# Minibinder design against a PIN family toxin from Opitutae

The site on this target posed a problem of mixed chemistry. Aromatic and aliphatic side chains lay among acidic and basic ones, so a binder had to cover nonpolar surface while also accommodating the charges around it. The target was a putative toxin-antitoxin system toxin component of the PIN family, from Opitutae, and the binder was a 77-residue miniprotein. All structures and outcomes here were predicted by computer, and none was checked by experiment.

Target sequence, possibly one domain of the protein: MLIFDTNIWVSYSMIPNSRVATLVDELIEIESYAMSEMSFSELNDVMMRPKFNKYFSYEKRKSVLNKIAAKAKWFTPTETIHDCRDPKDNKFLELAAASRADFLITGDDDLLVLHPFRQTHILTLSAFAEQHLSK

Starting binder: MLTLEKAIKAIKEKDPEADIVVQDYEDEEGNERVVLVIFFSNGAFGIANFRKFKDGTLELMSVRKYKGLREILKKAQ

Folding the sequences together gives this model.
Amino acid sequence: MLIFDTNIWVSYSMIPNSRVATLVDELIEIESYAMSEMSFSELNDVMMRPKFNKYFSYEKRKSVLNKIAAKAKWFTPTETIHDCRDPKDNKFLELAAASRADFLITGDDDLLVLHPFRQTHILTLSAFAEQHLSK
Amino acid sequence: MLTLEKAIKAIKEKDPEADIVVQDYEDEEGNERVVLVIFFSNGAFGIANFRKFKDGTLELMSVRKYKGLREILKKAQ
């Protein structure tokens, strides 16, 4: 069970032939990923920012969000977590607790410094690929 | 008295072009949940979460983003 932070989903969605997009495509074919109402709500808010209008149509962004939501394993976190210095990022730790995720994949130093969070390993996408996708 | 079919119908009556993702899952307490993710044709966005009972009825637990969604779902009961 994986969790990707919002920035990874945005990079996946907006830069379709990047290394990030290739790695995420590979991962979501072989692993499940978790979503909550709060994490998906943030993803939608970022993806629909007007600065992206020039790069991708509303319909394209909606299509990507639709696919992400439909393939996700959904959870309703009940535990409140305050460990992260940036309070908006505690939602990913709450999701990790509810989903019992194996990995939280993020580039956010405020999350990375909390590794490990219970059974959840917190690491960058690059570190994950190096350690778990050795080919 | 709310069912998944009635909820979807009420949303579609308000917006026939709305795009709706439906997911069923079980929460940490073992309760069945249904989440609706709704992309309205005017660009509005909403999430509704329900508890689902064995008879197929839904209890609205939360609404996010588009608060008009609560009114739509209340009328569907």

The starting design laid a four-stranded sheet against the target. Its nonpolar side chains rested around the target's Phe40, Leu65 and Trp74, and its polar ones met the target's Glu37, Asp45 and Thr76. Each round applied swaps to the running best, initially this design, and was judged against it.

Round 1. Swapped into the running best, F45S and N49K were predicted to impair binding severely. Both sat in the binder's third strand, where Phe45 had rested against the target's Phe40 and Asn44, and Asn49 had hydrogen-bonded to the target's Glu37. The variant could not be placed reliably on the target. Serine probably left nonpolar surface uncovered, though the lysine may also have fitted poorly. Neither swap was kept.

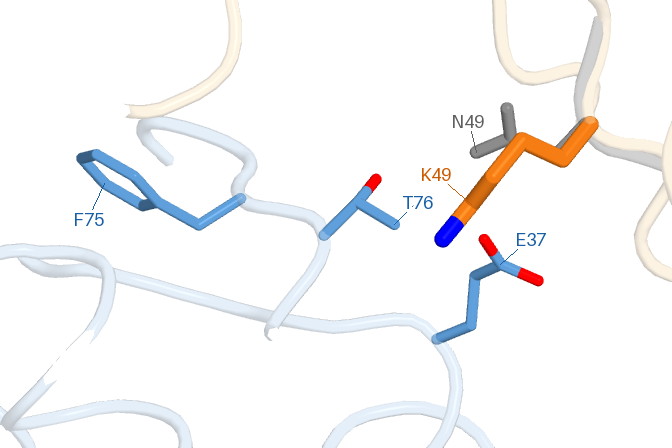
N49K near the target's Glu37, Phe75 and Thr76, superposed on the earlier pose, with the old side chain gray, the new one orange and target residues blue. These views use one predicted model apiece and draw its polar contacts as dashes; the discussion ignores those that don't recur across predictions.

Round 2. R33N probably impaired binding, according to the prediction, and was dropped. The binder's Arg33, in the second strand, had only grazed the target's Thr76, yet the asparagine variant had no dependable binding position. So marginal a contact did not explain the result.

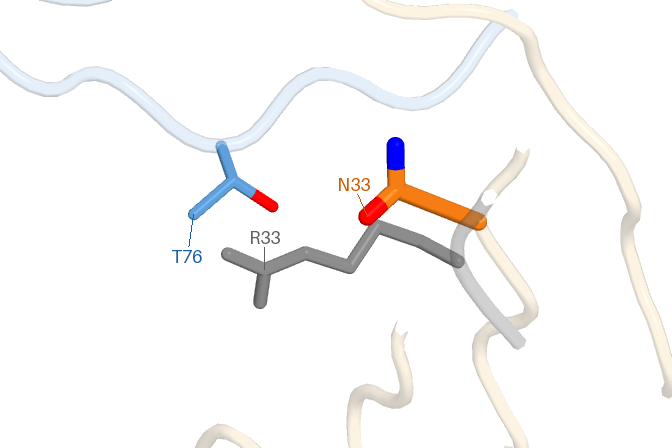
R33N beside the target's Thr76.

Round 3. In the variant with V35F and N49D, the binder's predicted hold on the target was far weaker. The binder's Val35, in the second strand, had leaned on the target's Trp74, and no trustworthy arrangement emerged after the swaps. Phenylalanine may have been too bulky there, while aspartate would have put a negative charge beside the target's Glu37. Either could have been responsible, and both were discarded.

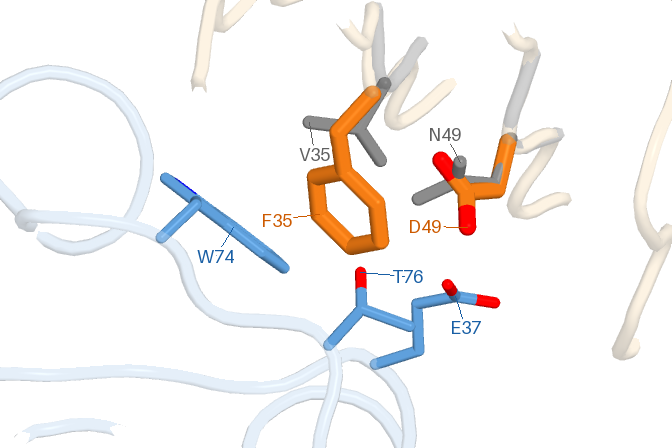
V35F and N49D superposed on the earlier pose, with the target's Glu37, Trp74 and Thr76.

Round 4. For F45E, the predicted direction of binding was steeply downward. This lone swap replaced the binder's ring over the target's Phe40 and Asn44 with a carboxylate, and the complex became uncertain. Burying a charge against an aromatic ring is costly, so the position probably needed a nonpolar side chain, a reading that also fitted the serine of round 1. The starting design remained the running best.

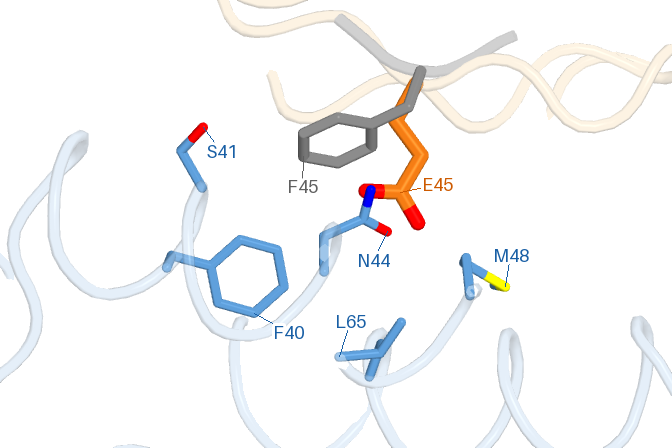
F45E superposed on the earlier pose, among the target's Phe40, Ser41, Asn44, Met48 and Leu65.

Round 5. Introduced together, D19E, F39W and K52L boosted predicted binding. In the binder's first strand, Asp19 had scarcely reached the target's Lys62 and Asn66. The longer glutamate formed a salt bridge with Lys62, although it also approached the target's like-charged Glu59. In the second strand, the binder's Trp39 kept phenylalanine's packing against the target's Phe40, Lys62, Leu65 and Asn66 and added a hydrogen bond to Asn44, something an indole can donate and a phenyl ring cannot. The binder's position 52 had no lasting target contact before or after, and the backbone of its Phe40 lost a hydrogen bond to the target's Tyr58. The new polar contacts plausibly outweighed that loss, and all three swaps were carried forward.

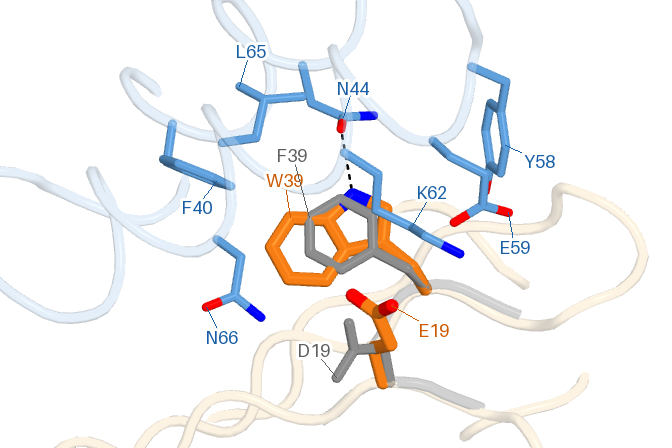
F39W and D19E with the target's Phe40, Asn44, Glu59, Lys62, Leu65 and Asn66.

Round 6. Q23A, V37I and G43K together probably impaired binding in the modelled complex. The binder's Gln23, in the first strand, had hydrogen-bonded to the backbone of the target's Ala70 and lain against Trp74. Alanine lost the bond and hardly reached the ring. The binder's Ile37 covered the target's Phe40 and Trp74 as valine had, and its Lys43 settled against the target's Tyr58. Elsewhere, the binder's Trp39 gained contacts, but its Val21 came away from the target's Ala69 and Ala70. A loosened first strand was the likeliest cause, and the set was dropped.

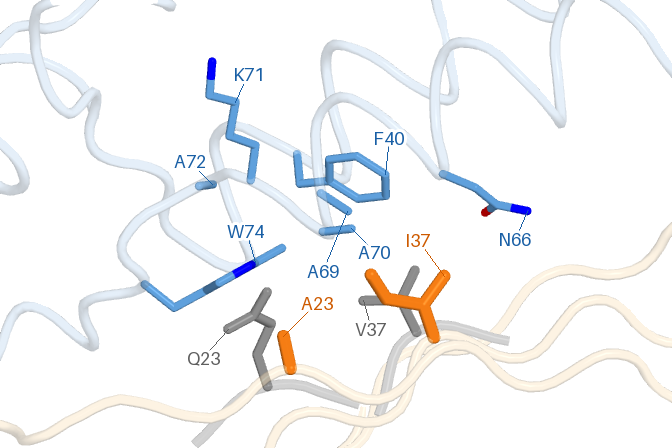
V37I and Q23A with the target's Phe40, Ala69, Ala70 and Trp74.

Round 7. With G43K and K67E, the binder's predicted hold on the target was stronger. The binder's Gly43, in the third strand, had only brushed the target's Tyr58, whereas lysine offered a long chain to lay against the ring. Position 67, in the binder's second helix, made no persistent target contact as either residue. The binder's Glu19 gained a hydrogen bond to the target's Asn66 and cleared Glu59, and its Glu28 regained one to the target's Thr78. Lys43 offered the more direct explanation, but it was never tested alone. The pair joined the running best.

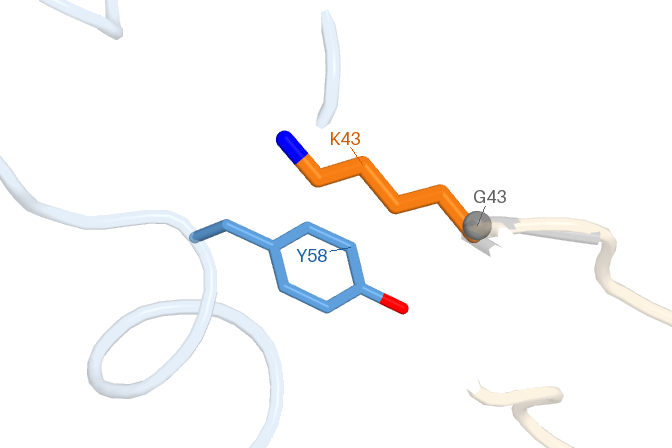
G43K beside the target's Tyr58.

Round 8. For E19N and Q23Y, predicted binding went sharply downward, and no credible placement was found. Asparagine, short and neutral, could not reproduce the salt bridge from the binder's Glu19 to the target's Lys62. Tyrosine put a rigid ring where the binder's Gln23 had reached the backbone of the target's Ala70. The pair probably removed polar anchors from the first strand, and was not kept.

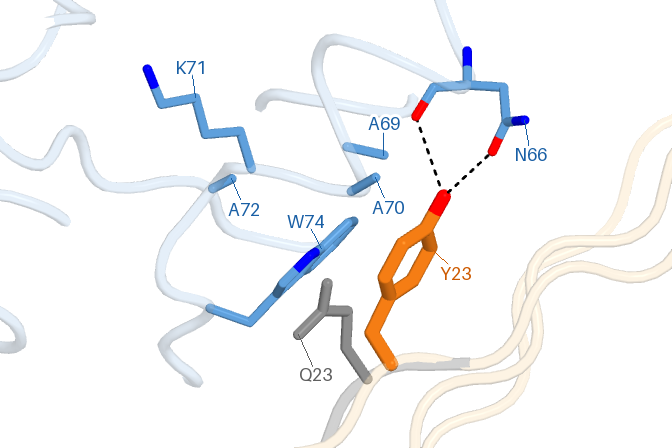
Q23Y near the target's Ala69, Ala70, Lys71 and Trp74.

Round 9. Placed in the running best, V21Q, Q23M and R33H were predicted to weaken binding greatly. The binder's Val21 had nestled against the target's Asn66, Ala69 and Ala70. Glutamine bonded to the backbone of Asn66 but abandoned the alanines. The binder's Met23 lay against the target's Ala69 and Trp74 without glutamine's backbone hydrogen bond, and its His33 made no stable contact. The binder's Glu19 and Glu28 also lost hydrogen bonds. Positions 21 and 23 had in effect exchanged polar and nonpolar roles, which seemed to suit the surface poorly. All three swaps were dropped.

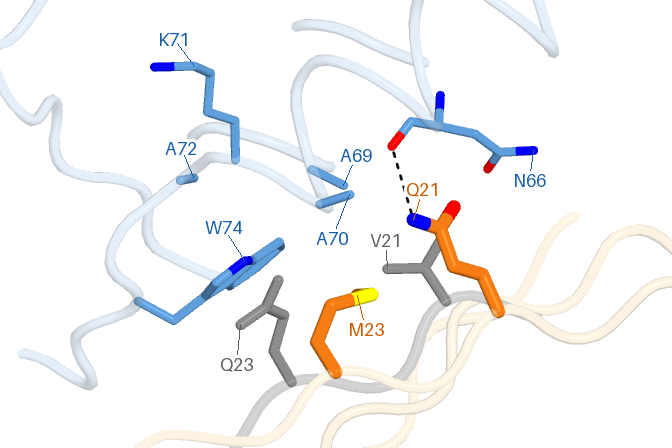
Q23M and V21Q with the target's Asn66, Ala69, Ala70 and Trp74.

Round 10. Q23D, E28N and R64A probably impaired binding heavily, and the prediction left the binder's position unresolved. Aspartate could not donate the hydrogen bond that the binder's Gln23 had made to the target's backbone. The binder's loop residue Glu28 had bonded to the target's Thr78 and touched Ala98, and its fourth-strand Arg64 had formed a salt bridge with the target's Glu37. With all these disturbed at once, no single swap could be blamed, and none was kept.

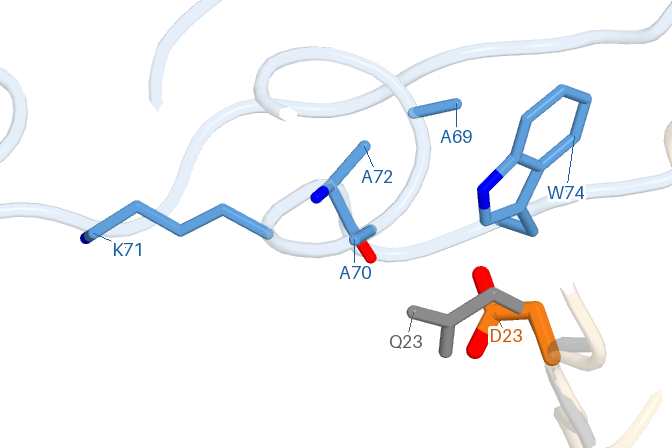
Q23D superposed on the earlier pose, near the target's Ala69, Ala70 and Trp74.

Round 11. In the W39F and K43R variant, the modelled hold on the target was weaker. The binder's Phe39 packed much as tryptophan had, but lacked the hydrogen bond to the target's Asn44, while its Arg43 lay on the target's Tyr58 as lysine had. The binder's Glu19 also lost its bond to the target's Asn66 and again neared Glu59. Together with round 5, this suggested that the indole helped, without isolating it. Trp39 and Lys43 stayed in the binder.

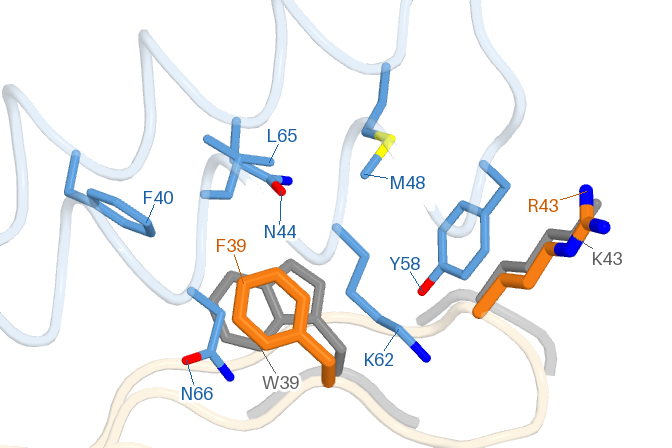
W39F and K43R with the target's Phe40, Asn44, Tyr58, Lys62 and Leu65.

Round 12. For V21W and R64V, the predicted direction was strongly downward, and the binder sat differently on the target. Its Trp21 met the target's Asn66 and Lys67 and no longer covered Ala69 and Ala70. Its Val64 touched the target's Trp74, with the salt bridge to Glu37 gone. A large ring on a close-fitting patch, a missing charge, or both may have shifted the sheet. The running best was unchanged.

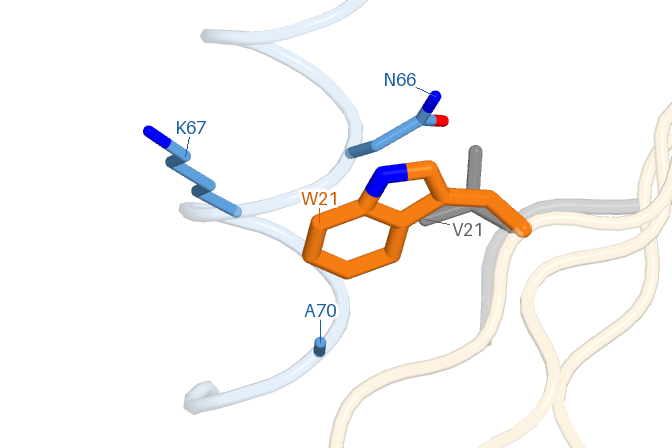
V21W with the two designs superposed, beside the target's Asn66, Lys67 and Ala70.

Round 13. Made in the running best, F45Y and R64E were predicted to damage binding badly, and no well-defined complex resulted. Tyrosine added a hydroxyl to the binder's ring over the target's Phe40 and Asn44. Glutamate at binder position 64 would have turned attraction to the target's Glu37 into repulsion. The charge reversal was the more obvious suspect, though the hydroxyl could not be cleared. Both were dropped.

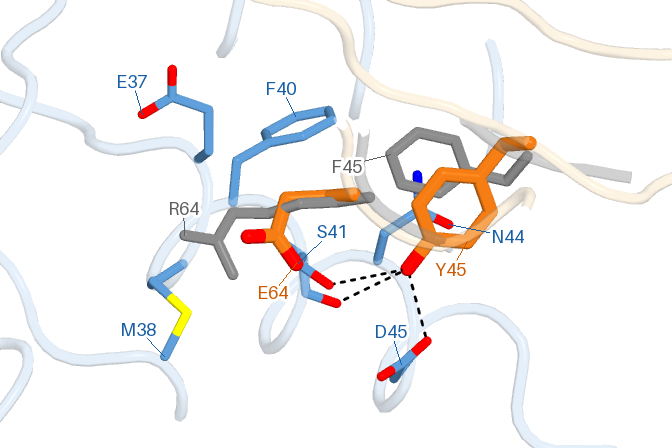
F45Y and R64E with the target's Glu37, Phe40, Asn44 and Asp45.

Round 14. E19Q, R33V and V35T probably impaired binding by a wide margin, as modelled. The binder's Gln19 still touched the target's Lys62 but lost the salt bridge and the hydrogen bond to Asn66. Its Val33 skimmed the target's Thr76, and its Thr35 remained on Trp74, now with a hydroxyl in place of a methyl. The target's Glu37 gained a hydrogen bond from the binder's Tyr25 but lost its polar links to the binder's Ser62 and Arg64. The broken salt bridges were a plausible cause, and the swaps were set aside.

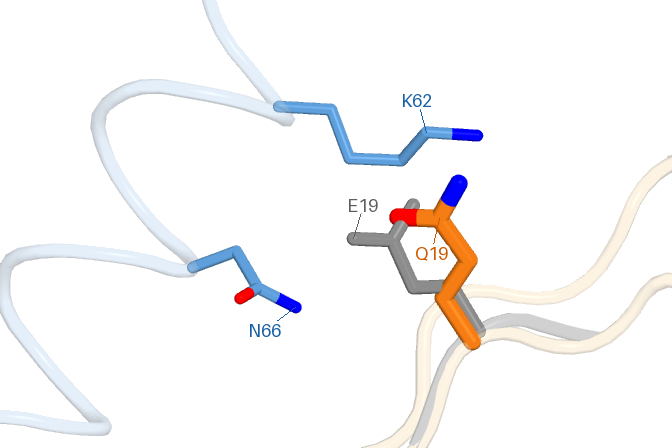
E19Q beside the target's Lys62 and Asn66.

Round 15. In the V35L variant, the binder's predicted hold on the target was stronger. Leucine kept valine's contact with the target's Trp74 and also reached Glu37. The binder's Gln23 added a hydrogen bond to the backbone of the target's Ala69, while its Ile47 left the target's Ser41. As the only swap, V35L earned the credit and was carried forward. It probably filled spare room without the bulk of phenylalanine or the polarity of threonine, though both of those had been tried only alongside other swaps.

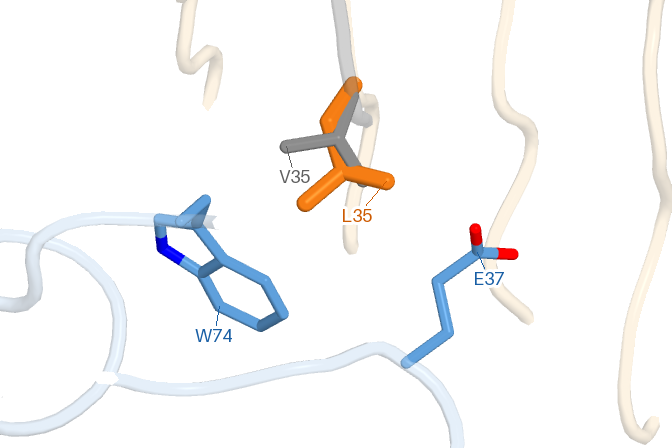
V35L with the target's Glu37 and Trp74.

Round 16. For R64K and K65E, predicted binding moved downward. The binder's Lys64 touched the target's Glu37 and Met38 but did not form arginine's salt bridge, so positive charge alone seemed insufficient to hold that contact. In the adjoining binder loop, Glu65 hydrogen-bonded to the target's Ser41 but gave up lysine's salt bridge with Asp45. Poorer pairing with these acids probably explained the decline, and neither swap was kept.

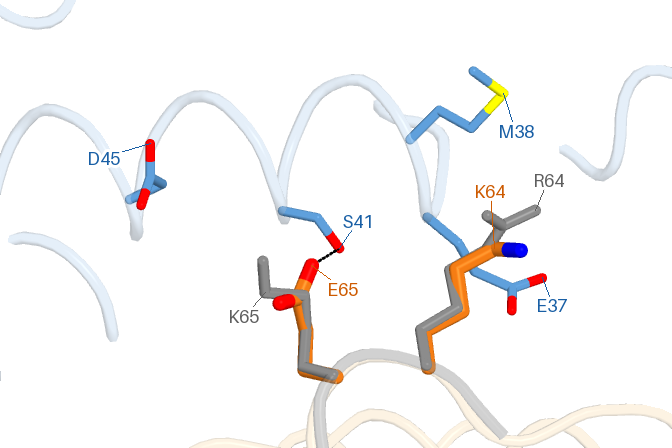
R64K and K65E with the target's Glu37, Met38, Ser41 and Asp45.

The best design overall came from round 15 and carried D19E, V35L, F39W, G43K, K52L and K67E. It was predicted to bind far better than the starting design, with a confidently modelled interface.

Final binder: MLTLEKAIKAIKEKDPEAEIVVQDYEDEEGNERVLLVIWFSNKAFGIANFRLFKDGTLELMSVRKYEGLREILKKAQ

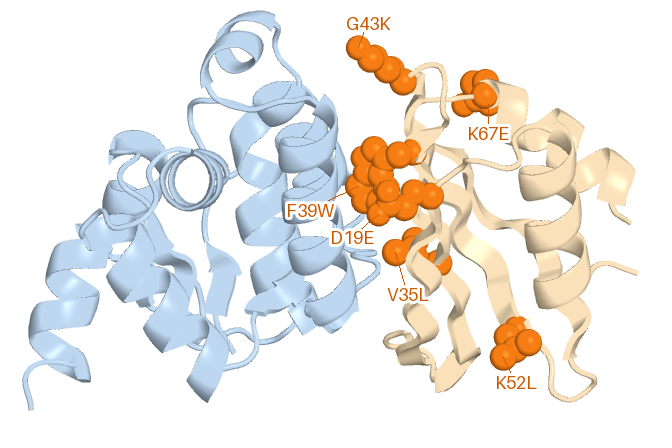
The final complex, with the target pale blue, the binder pale orange and side chains that differ from the start as orange spheres.

The predictions favored a nonpolar center on the binder's sheet: Phe45 and Val37 over the target's Phe40, Leu35 and Tyr25 against its Trp74, and a compact Val21 on its Ala69 and Ala70. They also favored binder side chains that both packed and hydrogen-bonded, with Trp39 reaching the target's Asn44 and Gln23 reaching its backbone. Around this center, the preferred designs matched the target's charges, with the binder's Glu19 facing Lys62, Arg64 facing Glu37 and Lys65 facing Asp45. The binder's Asn49 and Ser62 also bonded to the target's Glu37, and its Lys43 covered the target's Tyr58.

The clearest things to avoid were an acid at binder position 45 and, for reasons the contacts did not reveal, asparagine at 33. Evidence from combined swaps also argued against acids facing the target's Glu37 or Asp45, neutral residues at binder position 19, bulky rings at 21 or 35, and giving up Gln23 or Arg64.